# Substitutions in a minibinder against a pyridoxamine 5'-phosphate oxidase family protein

The starting design was a 63-residue, four-helix minibinder set against a pyridoxamine 5'-phosphate oxidase family protein from Bacteroidota.

Target: MKKEIIQFIKENKIASISCVDRDHKPYCFHCFYVFDEINNLLFFKSSLSTHHSKLLSNNPNIAGSILPDKMDFMALKGIQFTGTIIQSNFPHHINPELYYHKKLPLALAKPGHVWFAQLEMVKMSDNTNIFGKKLKWERSELVNI

Starting binder: MKKEARKYAKEVVKRGKETNPYVRKFSDEDLKEIENGLFEIFPKLKSVEDIEKLIDSVENWDN

In silico complex, binder last:
């Protein structure tokens, strides 16, 4: 993943995530997130009793977006992404609960399950300059680092 | 302000251990690192309840 995309994801803390119900209708929620740039994983915490947690347990496919925490119309940036919720431990044995809470200690104030999404595609618009810059990443790029 | 911030950071860690079973498995070193991170944010927040309100304002009301 290009450094500009990684830097933007790491600089911000809130994502909008959409998931899909049994009727294929979208449902959107907001969350704090933590990013693992090594494995391109996005972590978030939610109670299993939430509506979106029930939907994610049935359909792991997501899309979402991240906008800057602070508006700067001289340097507008944003990403959109797709991904898949992973419901079991990944082979590289990340402790998702520990990783999440070390990166976002405030999350200890509320109970919940730590979810993690494998990012599959990311598109970034960067309007810092006179003309916008478009960047794209796909998980298929990891095959041939 | 530092004394109160450390107190609140410790209270959040204590609450995290009580309400999240997986937190009890964290090492003492890792728990101290998390406490220190909380200590750094508490000068900006006045209480544990302020953190809960912050989380609730971002995360949906399905919780």
């Amino acid at each position: 993943m290009k450094k500009e995309i990684i830097q933007f994801i790491k600089e911000n803390k809130i994502a909008s995530i959409s998931c899909v119900d049994r009727d294929h209708k979208p449902y959107c929620f907001h969350c704090f997130y933590v990013f693992d740039e090594i494995n391109n994983l996005l972590f978030f915490k939610s109670s299993l009793s939430t509506h979106h947690s029930k939907l994610l347990s049935n359909n792991p496919n997501i899309a979402g977006s991240i906008l800057p925490d602070k508006m700067d119309f001289m340097a507008l940036k944003g990403i959109q992404f797709t991904g898949t919720i992973i419901q079991s431990n990944f082979p590289h044995h990340i402790n998702p609960e520990l990783y999440y809470h070390k990166k976002l200690p405030l999350a200890l104030a509320k109970p919940g399950h730590v979810w993690f999404a494998q990012l599959e595609m990311v598109k970034m618009s960067d309007n810092t300059n006179i003309f916008g810059k478009k960047l794209k990443w796909e998980r298929s790029e990891l095959v041939n680092i | 302000m530092k004394k109160e911030a450390r107190k609140y950071a410790k209270e959040v860690v204590k609450r995290g251990k009580e309400t999240n079973p997986y937190v009890r498995k964290f090492s003492d070193e890792d728990l101290k690192e998390i406490e220190n991170g909380l200590f750094e944010i508490f000068p900006k927040l006045k209480s544990v309840e302020d953190i809960e309100k912050l989380i609730d304002s971002v995360e949906n009301w399905d919780n």

Much of the binder lay along target residues 97–112. Binder V12, V23 and I34 surrounded target L108, binder Y22 and F26 rested on target E97, and binder D30 and E33 formed salt bridges with target K102. Helix 4 ran from target L106 and K110 to the target strand carrying H30, C31 and F32.

All structures and binding changes were predicted by a model, not measured. Each candidate was made from, and compared with, the baseline, the best design so far. Residues belong to the binder unless marked as the target's.

## E33R, I34P, I55V and E59D

These substitutions were predicted to destabilize the complex, and no reliable pose emerged. E33R reversed a charge paired with target K102, while I34P put a helix-breaking proline where isoleucine had met target H101, K102, P105 and L108. Either could have mattered more than the conservative changes in helix 4.

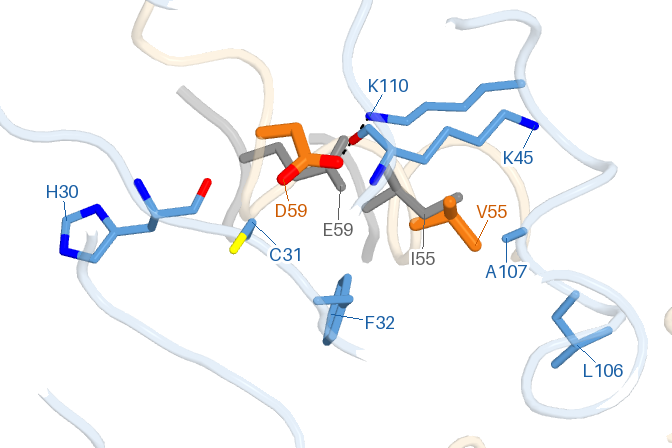
I55V and E59D, with old side chains in gray, new ones in orange and target residues, including C31, L106 and K110, in blue. Only one of the repeated predictions is pictured each time, with dashes for its possible hydrogen bonds; the discussion ignores those that don't recur across predictions.

## K2E, N20D, L38I and N60K

This candidate was a far poorer predicted binder and could not be placed with confidence. N20 had hydrogen-bonded to the backbone of target G112, and an aspartate side chain cannot replace an amide as a donor, which offers one explanation. L38 had touched target P105, whereas K2 and N60 had no consistent partners.

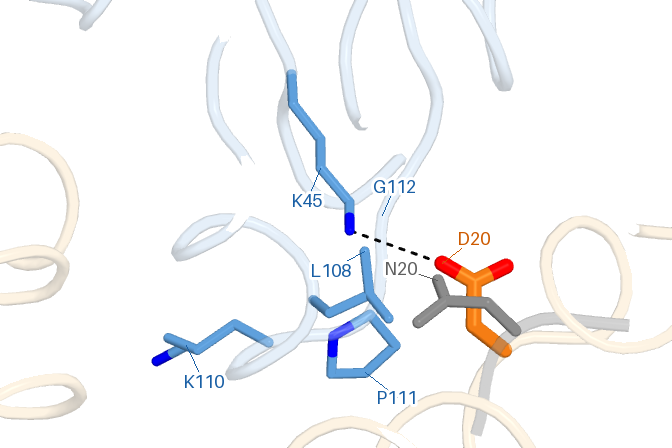
N20D near target K45, P111 and G112.

## V13M, I34W, I51T and N60V

By the model, this set made binding less likely. W34 kept target H101 and L108 but lost target K102 and P105, suggesting that the broad indole fitted less well than isoleucine. T51 retained its neighbors, and new contacts, including V60 with target H30, did not compensate.

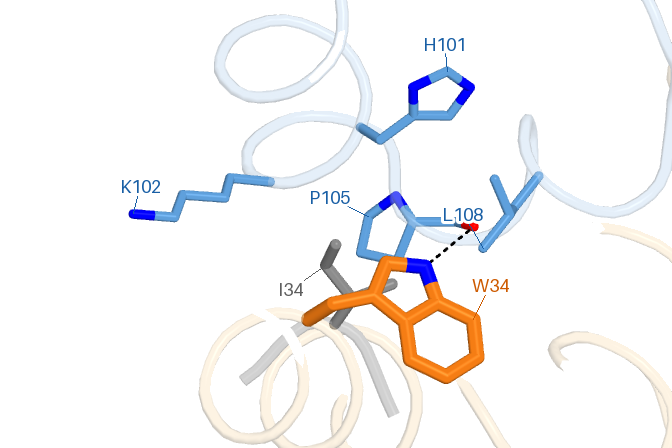
I34W among target H101, K102, P105 and L108.

## I55V and N60W

The pair left predicted binding essentially unchanged and was not kept. I55 had rested on target L106 and K110, whereas the shorter valine only grazed target L106 and A109, and W60 found no lasting partner. The pose shifted, bringing L38, F42 and L54 onto target L106, which may have offset contacts lost by I51 and I55.

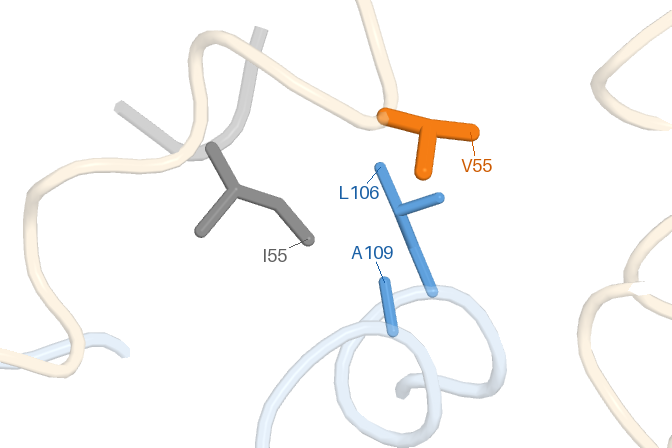
I55V near target L106 and A109, with the old binder overlaid on the new pose.

## G16V and L54Q

Together, G16V and L54Q were predicted to destabilize the complex severely, leaving its arrangement uncertain. G16 had sat just within reach of target L108, where a branched valine might crowd the interface. L54Q also replaced a hydrophobic partner of target F32 with a polar amide.

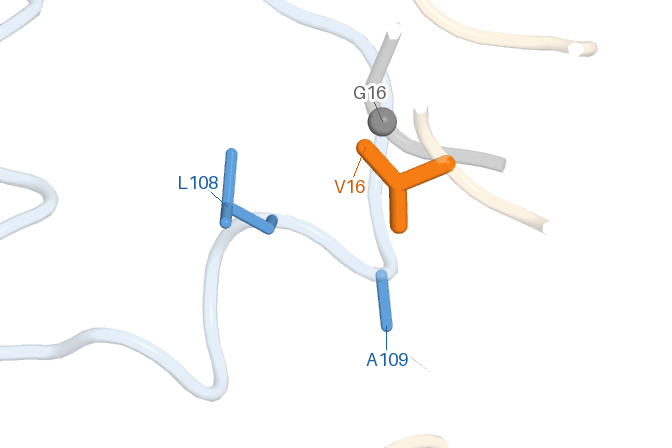
G16V beside target L108 and A109.

## N20Q and W61Y

The candidate with N20Q and W61Y was a better predicted binder and became the baseline. Q20, one methylene longer, stayed against target P111 and exchanged the hydrogen bond to target G112 for bonds to target K45 and the backbone of target L108. Y61 settled against target S46, T50 and H52, where tryptophan had made no consistent contact. Either substitution could account for the gain.

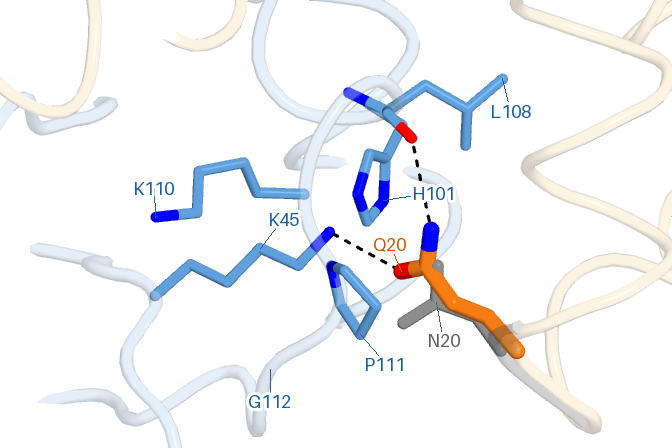
N20Q among target K45, L108, P111 and G112.

## V12I, D30V, I55W and V58M

The model rated this combination much less likely to bind and gave no dependable pose. D30V removed the acid paired with target K102. The other substitutions enlarged side chains already in contact, V12 with target L108, I55 with target L106 and V58 with target F32, so crowding may have contributed.

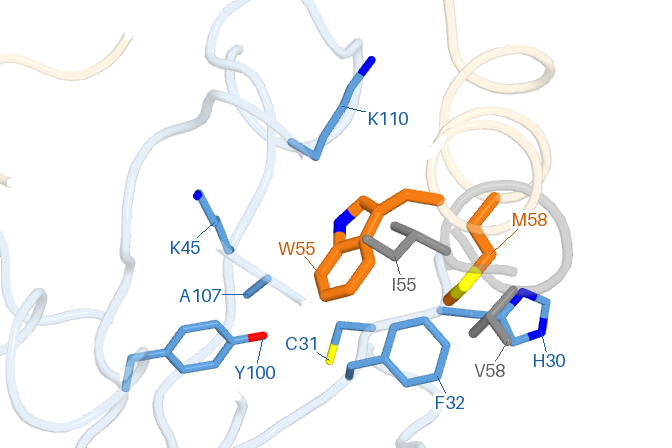
I55W and V58M near target H30, C31, F32 and K110.

## K2E, Q20D, L38I and Y61R

A far poorer predicted binder resulted, with no trustworthy placement. Aspartate lacks the reach and donor group of Q20, which had linked target K45 and the backbone of target L108. Y61R also removed the ring lying against target S46, T50 and H52, so both recently gained sets of contacts were at risk.

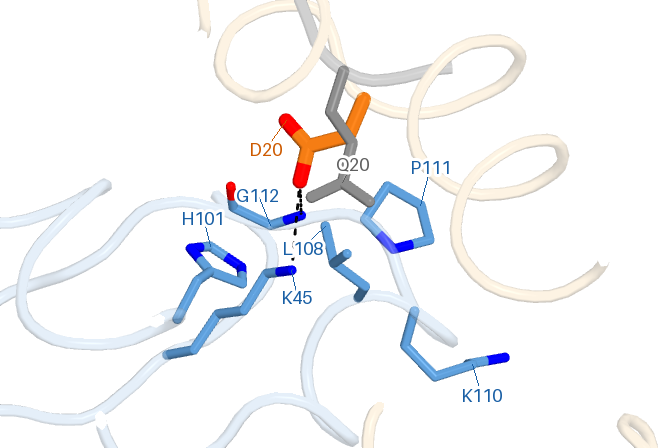
Q20D near target K45, L108 and P111.

## D30R, E33Q, I41L and D56E

These changes were predicted to destabilize the complex. Both salt bridges to target K102 disappeared, as R30 brought a positive charge near the lysine and Q33 scarcely reached it. E56 remained against target K110 but no longer formed a salt bridge. The poorer charge pairing probably outweighed the closer contact of L41 with target L106.

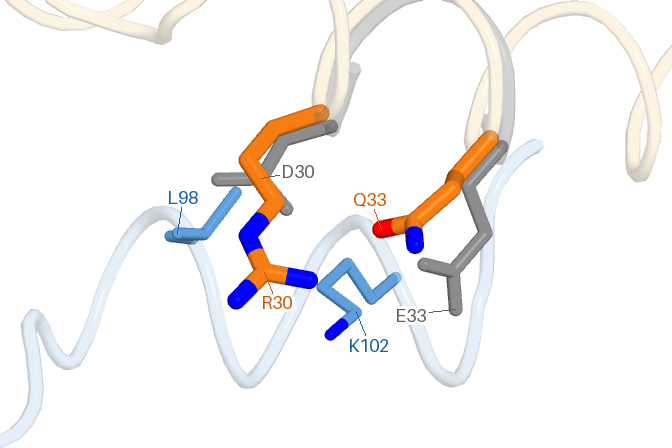
D30R and E33Q beside target L98 and K102.

## F26Y, L38R, E52K and D62N

Binding became much less likely by the model, and the pose was unresolved. L38R placed a charge where leucine had covered the nonpolar ring of target P105, and E52K risked repelling target K110. F26Y added a hydroxyl near target E97 and L98, but no single cause could be separated.

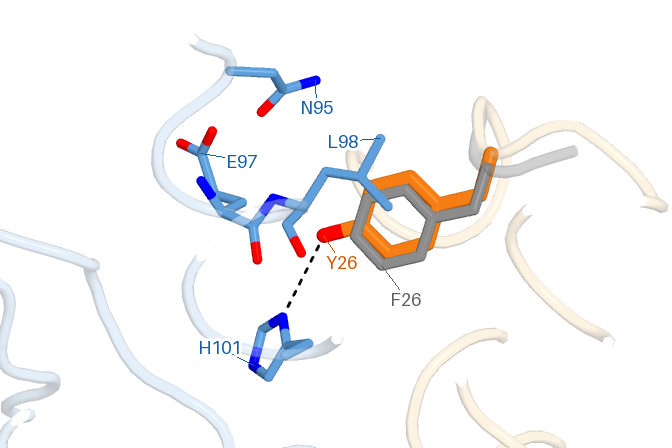
F26Y near target E97, L98 and H101.

## G16A and E59I

This pair gave a poorer predicted binder. A16 made fuller contact with target L108, but I59 lost the glutamate's contact with target C31 and its hydrogen bond to the backbone of target F32. The bond from D62 to the backbone of target H51 also disappeared, suggesting a less secure binder C-terminus.

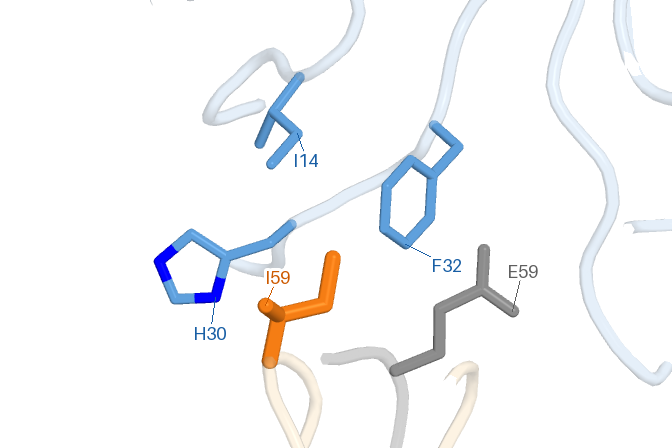
E59I near target I14, H30 and F32, with the old binder overlaid on the new pose.

## L38F and E52W

The two aromatic substitutions were predicted to destabilize the complex greatly. F38 kept target P105 and added target L106, while W52 stayed on target K110, so local contacts did not explain the drop. Elsewhere, V13 left target L108, and D62 lost target T50 and its hydrogen bond to target H51.

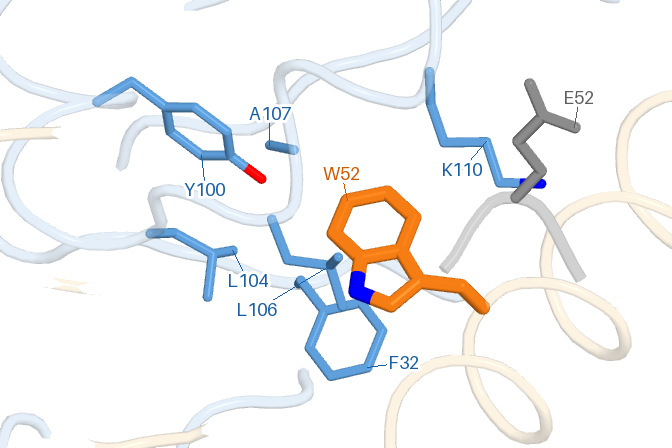
E52W near target L106, A107 and K110, with the old binder overlaid on the new pose.

## Q20N and Y22R

With Q20N and Y22R, the design was far less likely to bind, by the model. The shorter N20 lost the hydrogen bonds to target K45 and L108. R22 gained a salt bridge with target E97 but gave up target H101 and the bond to the backbone of target G112. The new charge pair apparently could not repay these losses.

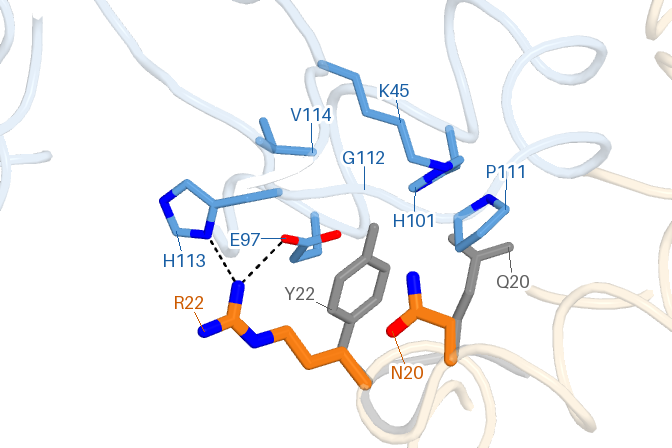
Q20N and Y22R among target K45, E97, H101 and G112.

## V58I and Y61F

These conservative substitutions produced a poorer predicted binder. F61 no longer held against target S46, T50 and H52, suggesting that the tyrosine hydroxyl suited that polar patch. I58 also lost target H30, and E59 lost target C31.

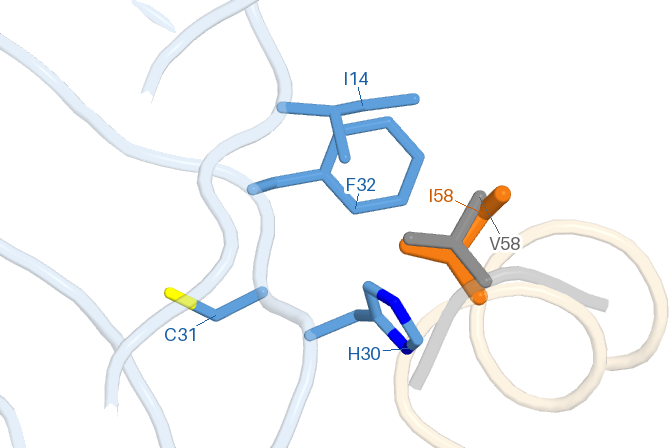
V58I beside target I14, H30, C31 and F32.

## E18K, F39Y, E40K and P43L

This set was predicted to stabilize the complex greatly, and all four substitutions entered the baseline. None of these positions consistently touched the target before or after. Instead, the pose shifted: L38, F42 and L54 gathered on target L106, while I51 and I55 left it. E59 and Y61 now made backbone hydrogen bonds to target K110.

Replacing proline may have regularized helix 3, and the lysines made the binder more positive, but neither effect was isolated. A similar cluster around target L106 had appeared with I55V and N60W without benefit, so it did not explain the gain by itself.

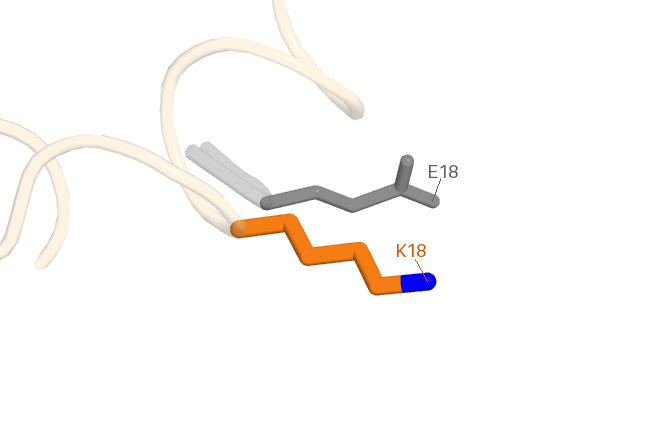
E18K, with no target residue close enough to be drawn.

## G16A, F26M, L38I and E59A

Predicted binding stayed about level, and the baseline was retained. M26 preserved contact with target E97 and L98, as did I38 with target P105 and L106, suggesting tolerance for these nonpolar replacements. A16 pressed against target L108 as V13 and V23 withdrew from it, and A59 only brushed target A109 and K110.

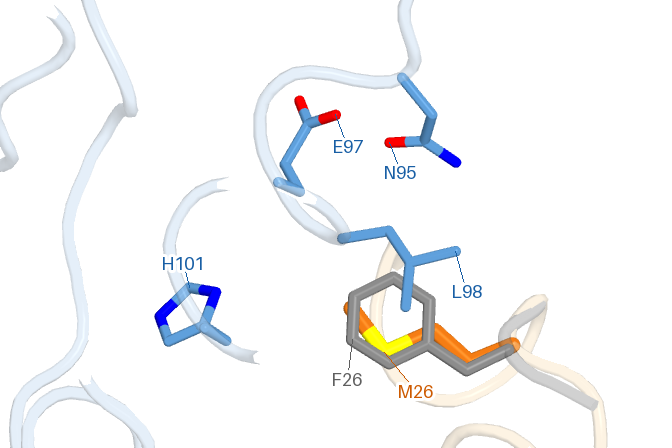
F26M near target E97, L98 and H101.

## Y22K, L54Y, E59D and N63Q

The resulting candidate was a much poorer predicted binder. K22 formed a salt bridge with target E97 and a hydrogen bond with target H113 but, like arginine earlier, lost target H101 and G112. Y54 stayed on target L106. Positions 59 and 61 lost their backbone bonds to target K110, and Q63 lacked the bond to target S46, so the damage may have been spread across several sites.

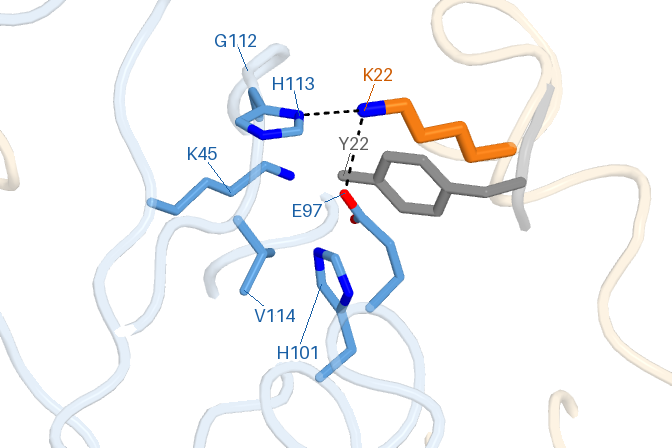
Y22K among target E97, H101, G112 and H113.

## Y22F and L38Y

The model predicted that this pair would sharply destabilize the complex. F22 kept target E97 and H101 but, without a hydroxyl, lost the bond to target G112. Y38 hydrogen-bonded to the backbone of target P105, L106, L108 and A109, yet V12, V13 and V23 all lost target L108. The larger ring may have disturbed that hydrophobic cluster.

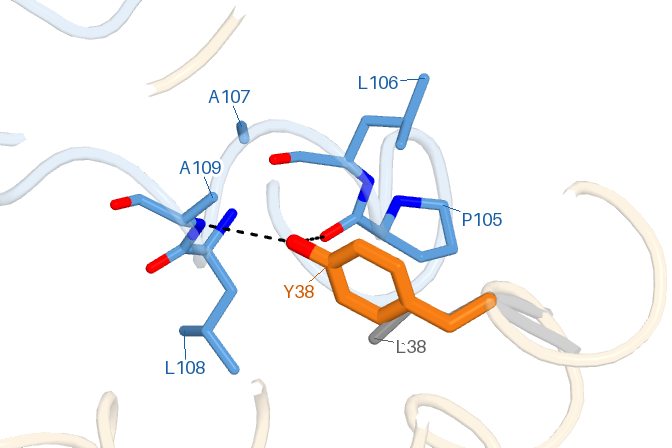
L38Y beside target P105, L106, L108 and A109.

## E33Q, L54F, Y61I and N63Y

This candidate was less likely to bind, by the model. Q33 reduced the salt bridge with target K102 to a hydrogen bond, and I61 kept its backbone bond but lost target F32. Y63 lay on target H30 and F32 without the asparagine's hydrogen bonds to target H30 and S46. F54 remained on target L106, making the other substitutions likelier causes.

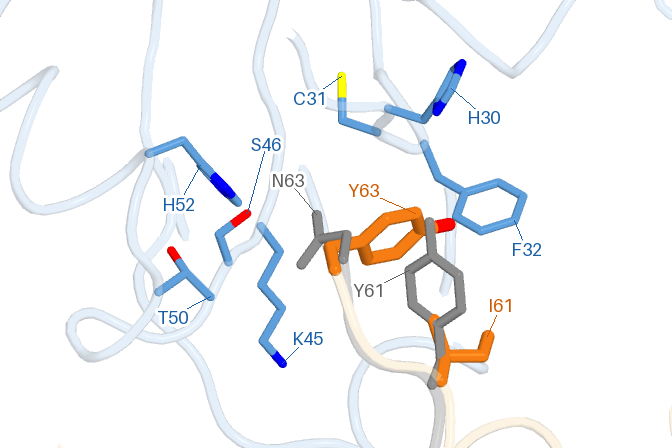
N63Y and Y61I near target H30, F32 and S46.

## The design with E18K, N20Q, F39Y, E40K, P43L and W61Y

The best design carried these six substitutions and was a far better predicted binder than the start, with a confidently modelled interface.

Final binder: MKKEARKYAKEVVKRGKKTQPYVRKFSDEDLKEIENGLYKIFLKLKSVEDIEKLIDSVENYDN

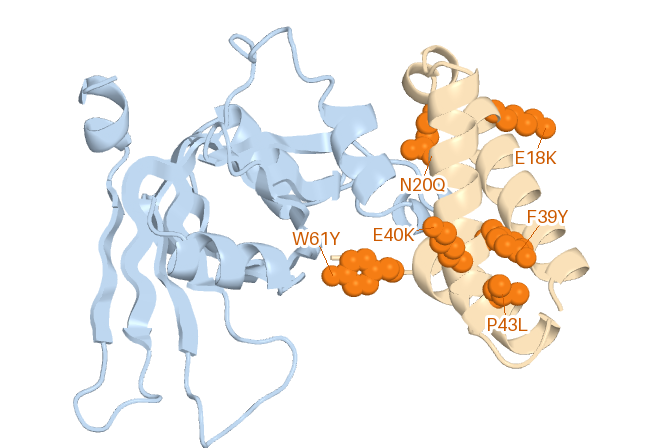
The whole final complex, with the target in pale blue, the binder in pale orange and side chains that differ from the start as orange spheres.

## What the predictions favor for this target

The predictions favor nonpolar cover for target P105, L106, L108 and A109: valines at 12, 13, 23 and 58, with I34, L38, F42 and L54. At position 38, isoleucine was tolerated in one background, whereas every candidate with an aromatic residue or arginine there fared far worse. Phenylalanine or methionine at 26 can cover target E97 and L98.

Around this core, they favor glutamine at 20 to reach target K45 and the backbone of target L108, tyrosine at 22 to supply both a ring and a hydroxyl, and acids at 30 and 33 facing target K102. In the final pose, Y61 against target F32 and N63 bonded to target H30 and S46 hold the binder's tail.

Changes to avoid appear to include proline or tryptophan at 34, aspartate at 20, replacement of Y22 and loss of the acids near target K102. Because substitutions were always tested in groups, these preferences remain inferences. Positions outside the interface also deserve attention, since the largest predicted gain came from substitutions with no lasting target contact.